User: The target is a DNA binding protein Tfx C-terminal domain-containing protein from Halobacteria: MSRANVSSVEASARDNVERAKETVAFAEALSAPVRVEIPAGTDLYDAPQRVYDACDEAGVKVSQTAPDLMKTIGERAGDAVYGREVRERLLVTVAADGRIRVR

The starting minibinder is: MSPKEILEEYFGELMRLGKQRDPEKIVDLAEEVISKIVASGDDDDDDDDDSYTLEDVKDFLEIMFGDDPELIAEIEAIIAERS

Predicted complex (target, then binder):
Amino acid sequence: MSRANVSSVEASARDNVERAKETVAFAEALSAPVRVEIPAGTDLYDAPQRVYDACDEAGVKVSQTAPDLMKTIGERAGDAVYGREVRERLLVTVAADGRIRVR
Amino acid sequence: MSPKEILEEYFGELMRLGKQRDPEKIVDLAEEVISKIVASGDDDDDDDDDSYTLEDVKDFLEIMFGDDPELIAEIEAIIAERS
């Protein structure tokens, strides 16, 4: 008697979709010219400057203003940021066109 | 001046006052920022894809000063009065 394993197939498919999303995001981060690590314990107020300093060294212009960048980091970090403190390491990548991603 | 330009103009001072933890000066400066943004709300530049409303300014200020809920409440009251 063959067993219909529908919920296992659905779990595998969902996992595959999630892994594909992670692979695309990882590939995009690898192709970005600037990668900035913001360590746990960093004051959120200092995060935009870390990004700008790294981009200056690489000759890349950030497409967001400093307040936009702070807002983006705080929003994208979710629970990794509480109040002003970065509680978990963040990776910010800046594409050649200045687009920001936070992971 | 757009809301983003106004906020960018005041960003450095807001950050400085936030580091000093001076809530009275922060409220005064936030009120000035909010008032300028409301005053500029009659601009006909309303087709931008980065539109910044008072709600976006509120969200930003909540991120910036989120560890001081009394300060946030005062800022939110100013926004509500002026919106």

Where do they meet?

Model: The structures are computed, and every verdict on binding is a prediction drawn from a modelled interface, with nothing measured. Binder Phe11 in helix 1 and Phe60, Ile63 and Met64 in helix 3 cover a patch around target Pro67, Met70 and Lys71. Binder Met15 and Lys19 rest on target Tyr45, and binder Lys4 pairs with target Asp68.

User: What do the binder loop changes Asp46→Gly and Asp48→Gly do?

Model: The prediction is essentially unchanged, so the starting design remains the reference, meaning the best so far. Neither position holds a lasting target contact, before or after.

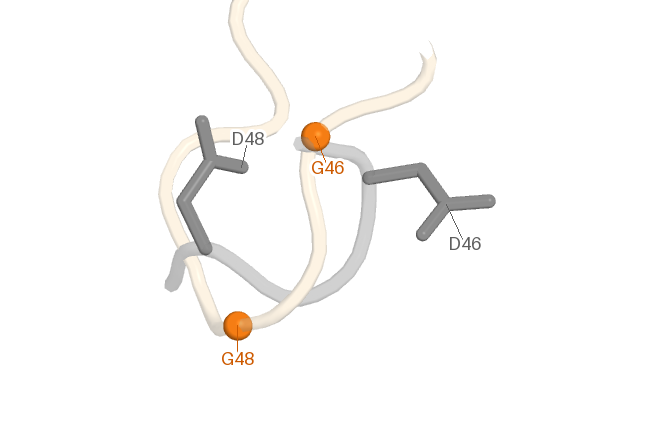
Binder Asp46→Gly and Asp48→Gly, with old side chains gray and new ones orange; target residues, blue in close-ups, are too distant to appear. The close-ups each come from a single predicted structure, whose polar contacts are dashed; only those that persist from model to model count as bonds in the text.

User: And Phe60→Ile with Ile63→Gly, in helix 3?

Model: This mutant comes out far behind in the prediction. The original pair covers target Pro67, Met70, Lys71 and Glu75, and the mutant cannot be placed reliably. Lost nonpolar surface is a likely cause, and glycine may also loosen the helix.

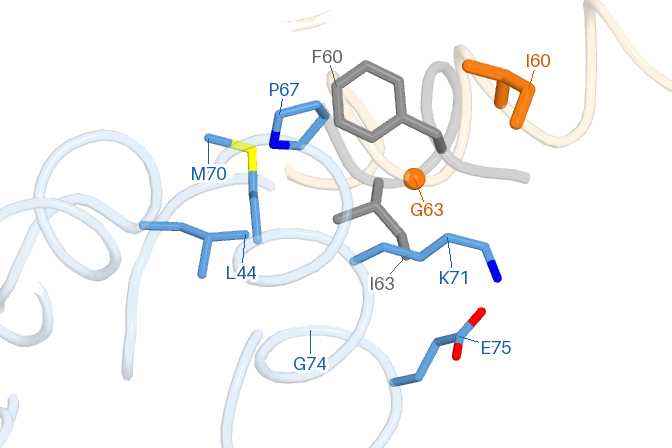
Ile63→Gly and Phe60→Ile, overlaid on the reference pose near target Pro67, Met70, Lys71 and Glu75.

User: What about Phe60→Leu with Ile72→Val?

Model: The modelled interface improves, making this the reference. Leucine keeps the ring's contacts with target Pro67, Met70 and Lys71, while binder Met15 gains target Met70 and binder Asp56 gains target Lys71. Leucine may let its neighbours settle closer, though the helix 4 valine could contribute without steadily touching the target.

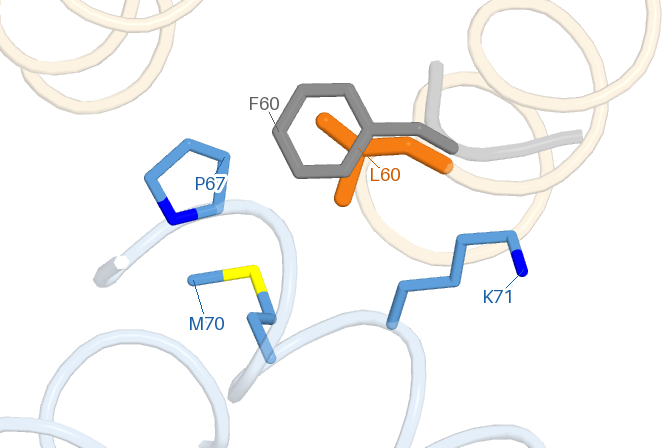
Phe60→Leu beside target Pro67, Met70 and Lys71.

User: How do Leu60→Ala and Met64→Tyr fare?

Model: They are predicted to destabilize the complex greatly, leaving no dependable binding arrangement. In the reference, binder Met64 lies against target Tyr45 and Met70, with a backbone hydrogen bond to the former. A rigid ring may fit poorly there, while alanine probably leaves a gap over target Pro67.

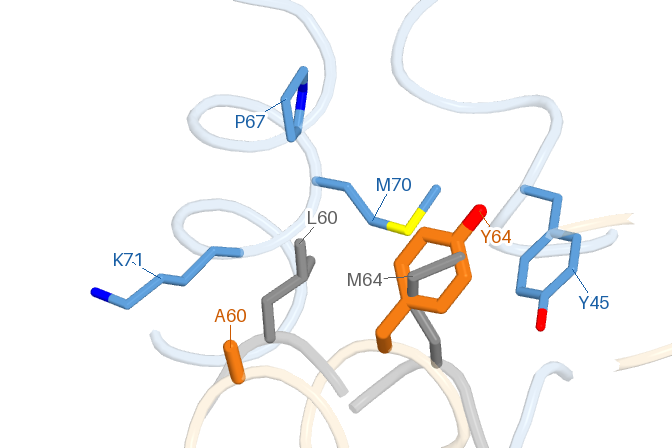
Met64→Tyr and Leu60→Ala, overlaid on the reference pose near target Tyr45, Pro67, Met70 and Lys71.

User: What of Gly18→His in helix 1, with Asp46→Gly?

Model: The mutant comes out level in the prediction and is not kept. Histidine rests on target Tyr45, which glycine only grazes. Losses may offset that: binder Leu7 leaves target Pro67, binder Met15 leaves target Met70, and binder Lys19 loses its salt bridge to the target's own Asp46.

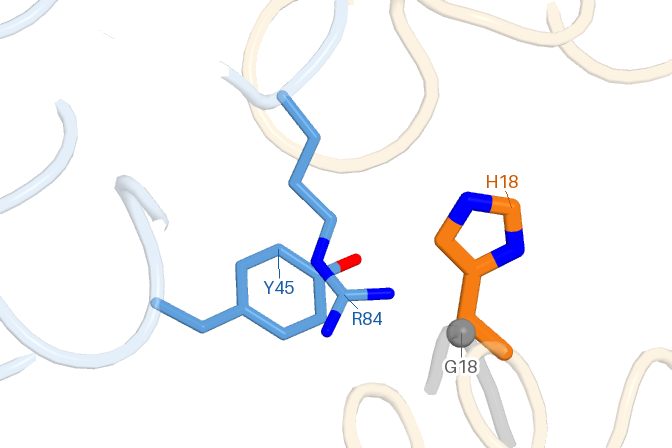
Gly18→His beside target Tyr45 and Arg84.

User: And Tyr52→Asn, in a loop, with Ile63→Phe?

Model: The modelled interface deteriorates sharply. In the reference, binder Ile63 sits against target Lys71 and Gly74, while binder Tyr52 only skims the site. Phenylalanine may be too bulky so near the target helix, but the mutant's placement is uncertain and either change could be responsible.

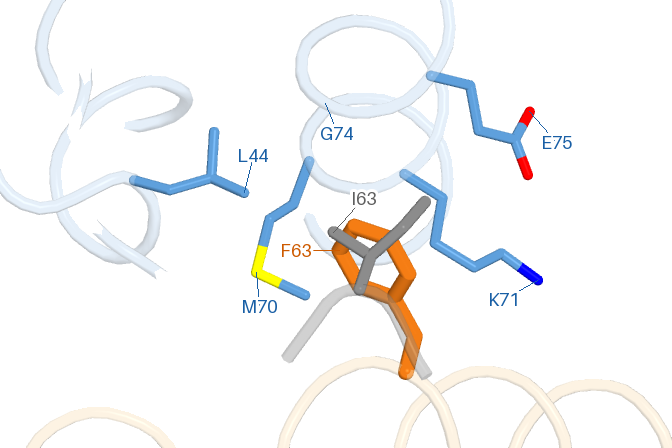
Ile63→Phe near target Leu44, Met70, Lys71, Gly74 and Glu75.

User: What happens with Glu8→Tyr and Ile63→Gln?

Model: Together they are expected to hurt badly, and no trustworthy docking emerges. Polar glutamine may be a poor substitute for isoleucine against target Lys71 and Gly74. Replacing binder Glu8 could also disturb helix 1 where it meets target Thr65.

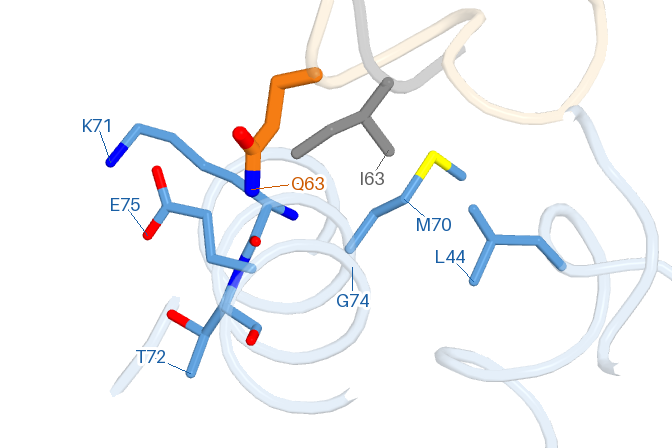
Ile63→Gln, overlaid on the reference pose near target Met70, Lys71, Gly74 and Glu75.

User: How about Glu8→Asn, Asp59→Tyr and Phe65→Tyr?

Model: This mutant comes out behind in the prediction. In helix 3, binder Tyr59 removes a negative charge near target Glu75 and leans on that residue and target Lys71. However, the shorter binder Asn8 only brushes target Thr65, which may outweigh the gain. Either ring at binder position 65 scarcely reaches target Tyr45.

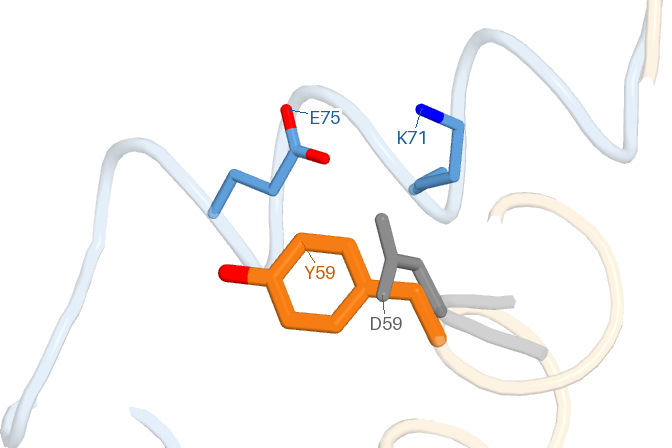
Asp59→Tyr beside target Lys71 and Glu75.

User: And Pro3→Ala with Gly18→His, both in helix 1?

Model: They are predicted to stabilize the complex, and both enter the reference. Histidine lies against target Tyr45 and Arg84, while binder Tyr52 now hydrogen-bonds to target Asp68 and meets target Lys71. Binder Met15 and Leu60 lose target Met70, and binder Lys19 loses its salt bridge. Since histidine brings no net gain in the earlier mutant, alanine may matter, perhaps through the helix's shape, as it has no steady target contact.

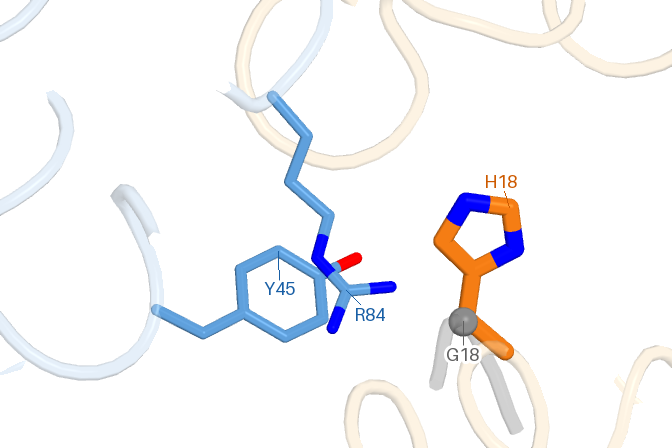
Gly18→His with target Tyr45 and Arg84.

User: What do the loop changes Tyr52→Glu and Asp67→Glu do?

Model: The modelled interface deteriorates severely, with no reliable placement. Replacing the tyrosine puts a negative charge near its hydrogen-bond partner, target Asp68, which plausibly repels it. Lengthening binder Asp67 may also upset its fit against target Gly83 and Arg84.

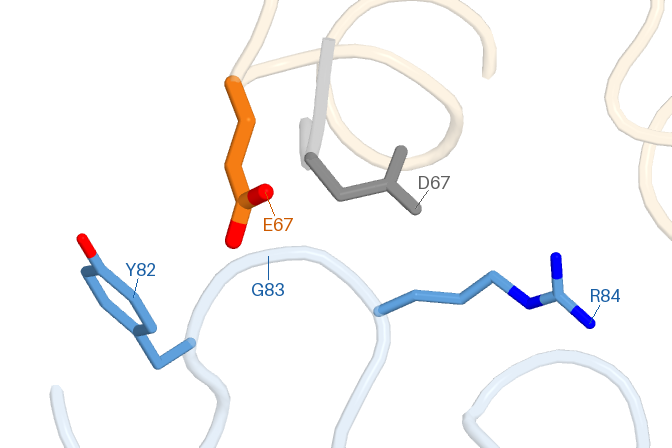
Asp67→Glu, overlaid on the reference pose near target Tyr82, Gly83 and Arg84.

User: And Lys4→Val with Met15→Leu?

Model: These are expected to hurt greatly, and the binder's position becomes uncertain. Valine cannot keep lysine's salt bridge to target Asp68, and branched leucine may follow target Tyr45 less well than flexible methionine. The two effects cannot be separated.

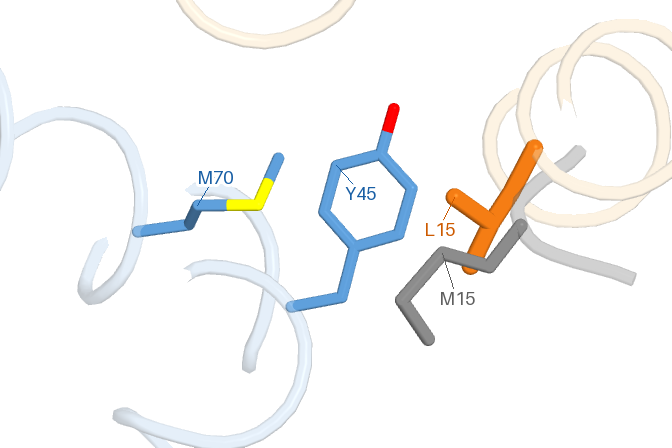
Met15→Leu beside target Tyr45 and Met70.

User: What about Asp44→Asn, Asp49→Pro and Asp59→Ser?

Model: This mutant comes out ahead in the prediction and becomes the reference. Binder Ser59 hydrogen-bonds to target Glu75, where aspartate sets two negative charges side by side. That exchange is a plausible explanation, although the two loop changes, which make no lasting target contact, could help indirectly.

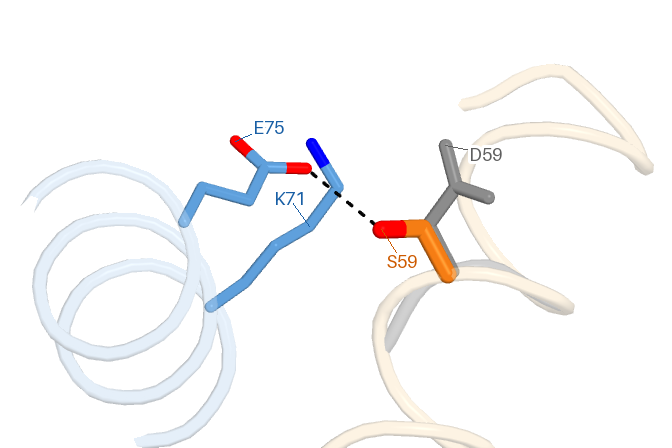
Asp59→Ser beside target Lys71 and Glu75.

User: How do Glu55→Asp and Lys58→Met in helix 3 compare?

Model: The prediction hardly moves, so the reference stays. Neither position engages the target steadily. Binder Asp67 loses target Gly83, and binder Ser59 loses its hydrogen bond, suggesting that this bond is dispensable.

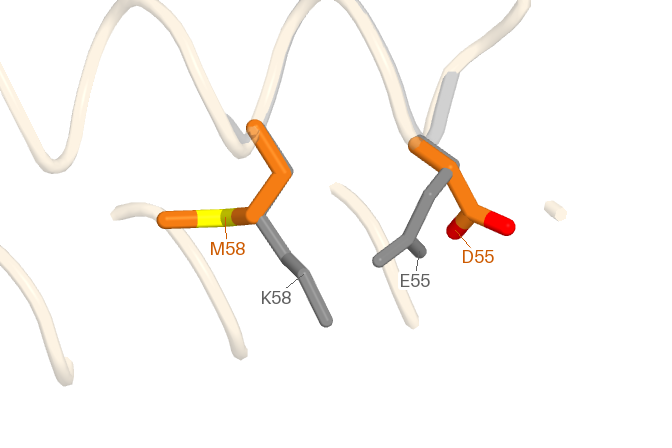
Glu55→Asp and Lys58→Met, with no target residue near enough to draw.

User: And Ser59→Gln with Leu60→Asn?

Model: The pair is predicted to destabilize the complex strongly, and no convincing arrangement appears. Binder Leu60 covers target Pro67 and Lys71, where burying a polar amide is probably costly. Glutamine may also fit less well than serine beside target Glu75.

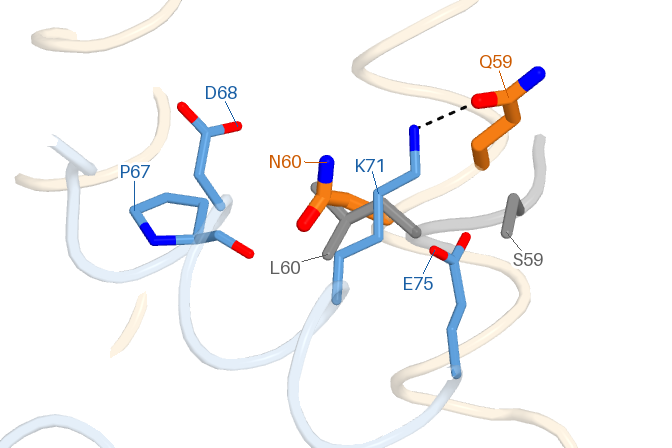
Leu60→Asn and Ser59→Gln near target Pro67, Asp68, Lys71 and Glu75.

User: What of Leu60→Val with Asp67→Ser?

Model: It falls far behind in the prediction. Valine keeps target Lys71 but misses Pro67, and the new serine keeps target Gly83 but misses Arg84. Binder Ser59 also loses its hydrogen bond. New contacts from binder Leu7 to target Pro67 and binder Ile63 to target Met70 apparently cannot compensate for the shorter reach and lost charge.

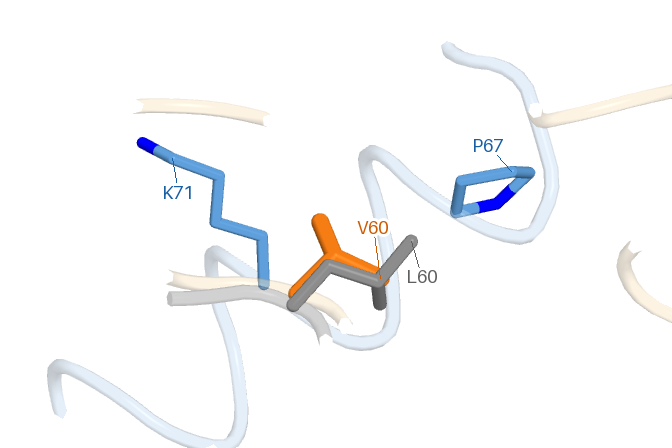
Leu60→Val beside target Pro67 and Lys71.

User: And Leu60→Asp with Phe65→Met?

Model: This is expected to hurt severely, and the mutant finds no dependable position. Aspartate would press a charge against nonpolar target Pro67. That seems the likelier cause, since binder Phe65 only grazes target Tyr45.

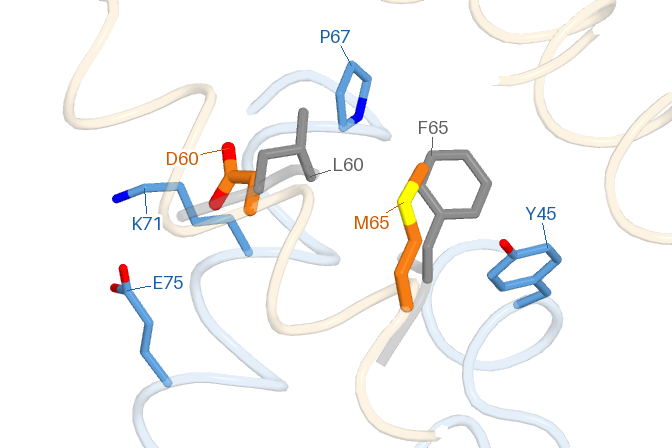
Leu60→Asp and Phe65→Met, overlaid on the reference pose near target Tyr45, Pro67, Lys71 and Glu75.

User: What happens with His18→Gly, plus Pro23→Ser in helix 2?

Model: The predicted result is about even, and the reference holds. Glycine gives up most of the contact with target Tyr45, but binder Met64 settles against target Tyr45 and Met70, and binder Met15 regains the latter, perhaps balancing the loss. Binder position 23 has no steady contact either way.

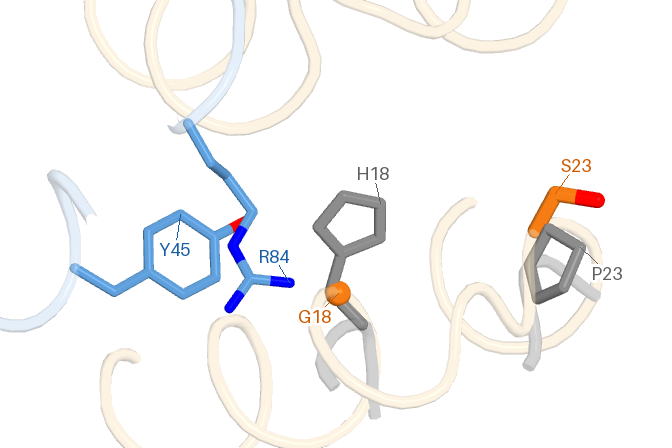
His18→Gly and Pro23→Ser, with target Tyr45 and Arg84.

User: And Leu60→Ile with Met64→Ile?

Model: The modelled interface deteriorates drastically, leaving the placement uncertain. Both replacements are nonpolar, so shape probably matters: isoleucine branches next to the backbone and may not match leucine's fit on target Pro67 and Lys71, or methionine's beside target Tyr45.

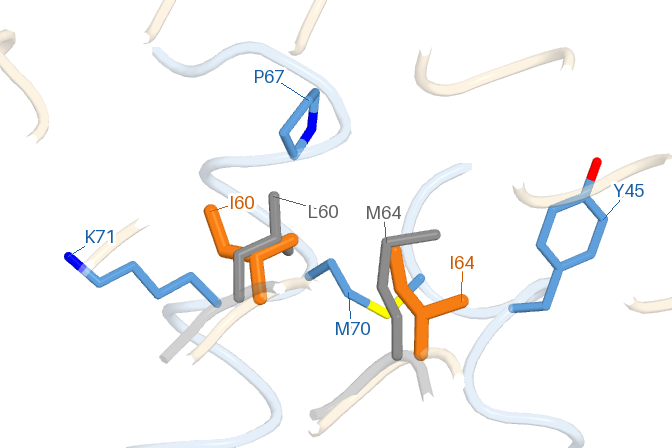
Leu60→Ile and Met64→Ile near target Tyr45, Pro67, Met70 and Lys71.

User: Which design is best overall?

Model: The one carrying Pro3→Ala, Gly18→His, Asp44→Asn, Asp49→Pro, Asp59→Ser, Phe60→Leu and Ile72→Val. It comes out far ahead of the start in the prediction, with a confidently modelled interface.

Its sequence is: MSAKEILEEYFGELMRLHKQRDPEKIVDLAEEVISKIVASGDDNDDDDPDSYTLEDVKSLLEIMFGDDPELVAEIEAIIAERS

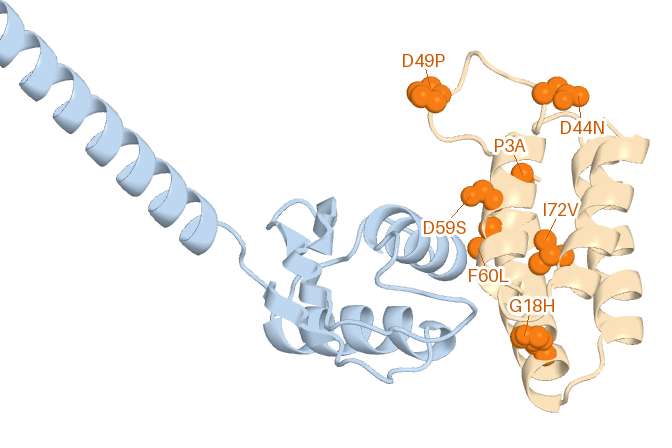
The final complex, with the target pale blue, the binder pale orange and side chains that differ from the start as orange spheres.

User: What does this target want from a binder?

Model: The predictions favor a closely fitted nonpolar centre, with binder Phe11, Leu60 and Ile63 spanning target Pro67, Met70, Lys71 and Gly74, and binder Met15 and Met64 beside target Tyr45. Around it, they favor complementary polar groups: binder Lys4 and Tyr52 at target Asp68, binder Asp56 at target Lys71, binder Asp67 near target Arg84, and a small neutral binder Ser59 facing target Glu75. Binder position 18 accepts glycine or histidine.

They argue against small, polar or beta-branched residues at binder position 60, against replacing binder Ile63 or Met64, and against acids facing target Asp68 or Glu75. Every mutant combines changes, so these individual preferences remain inferences.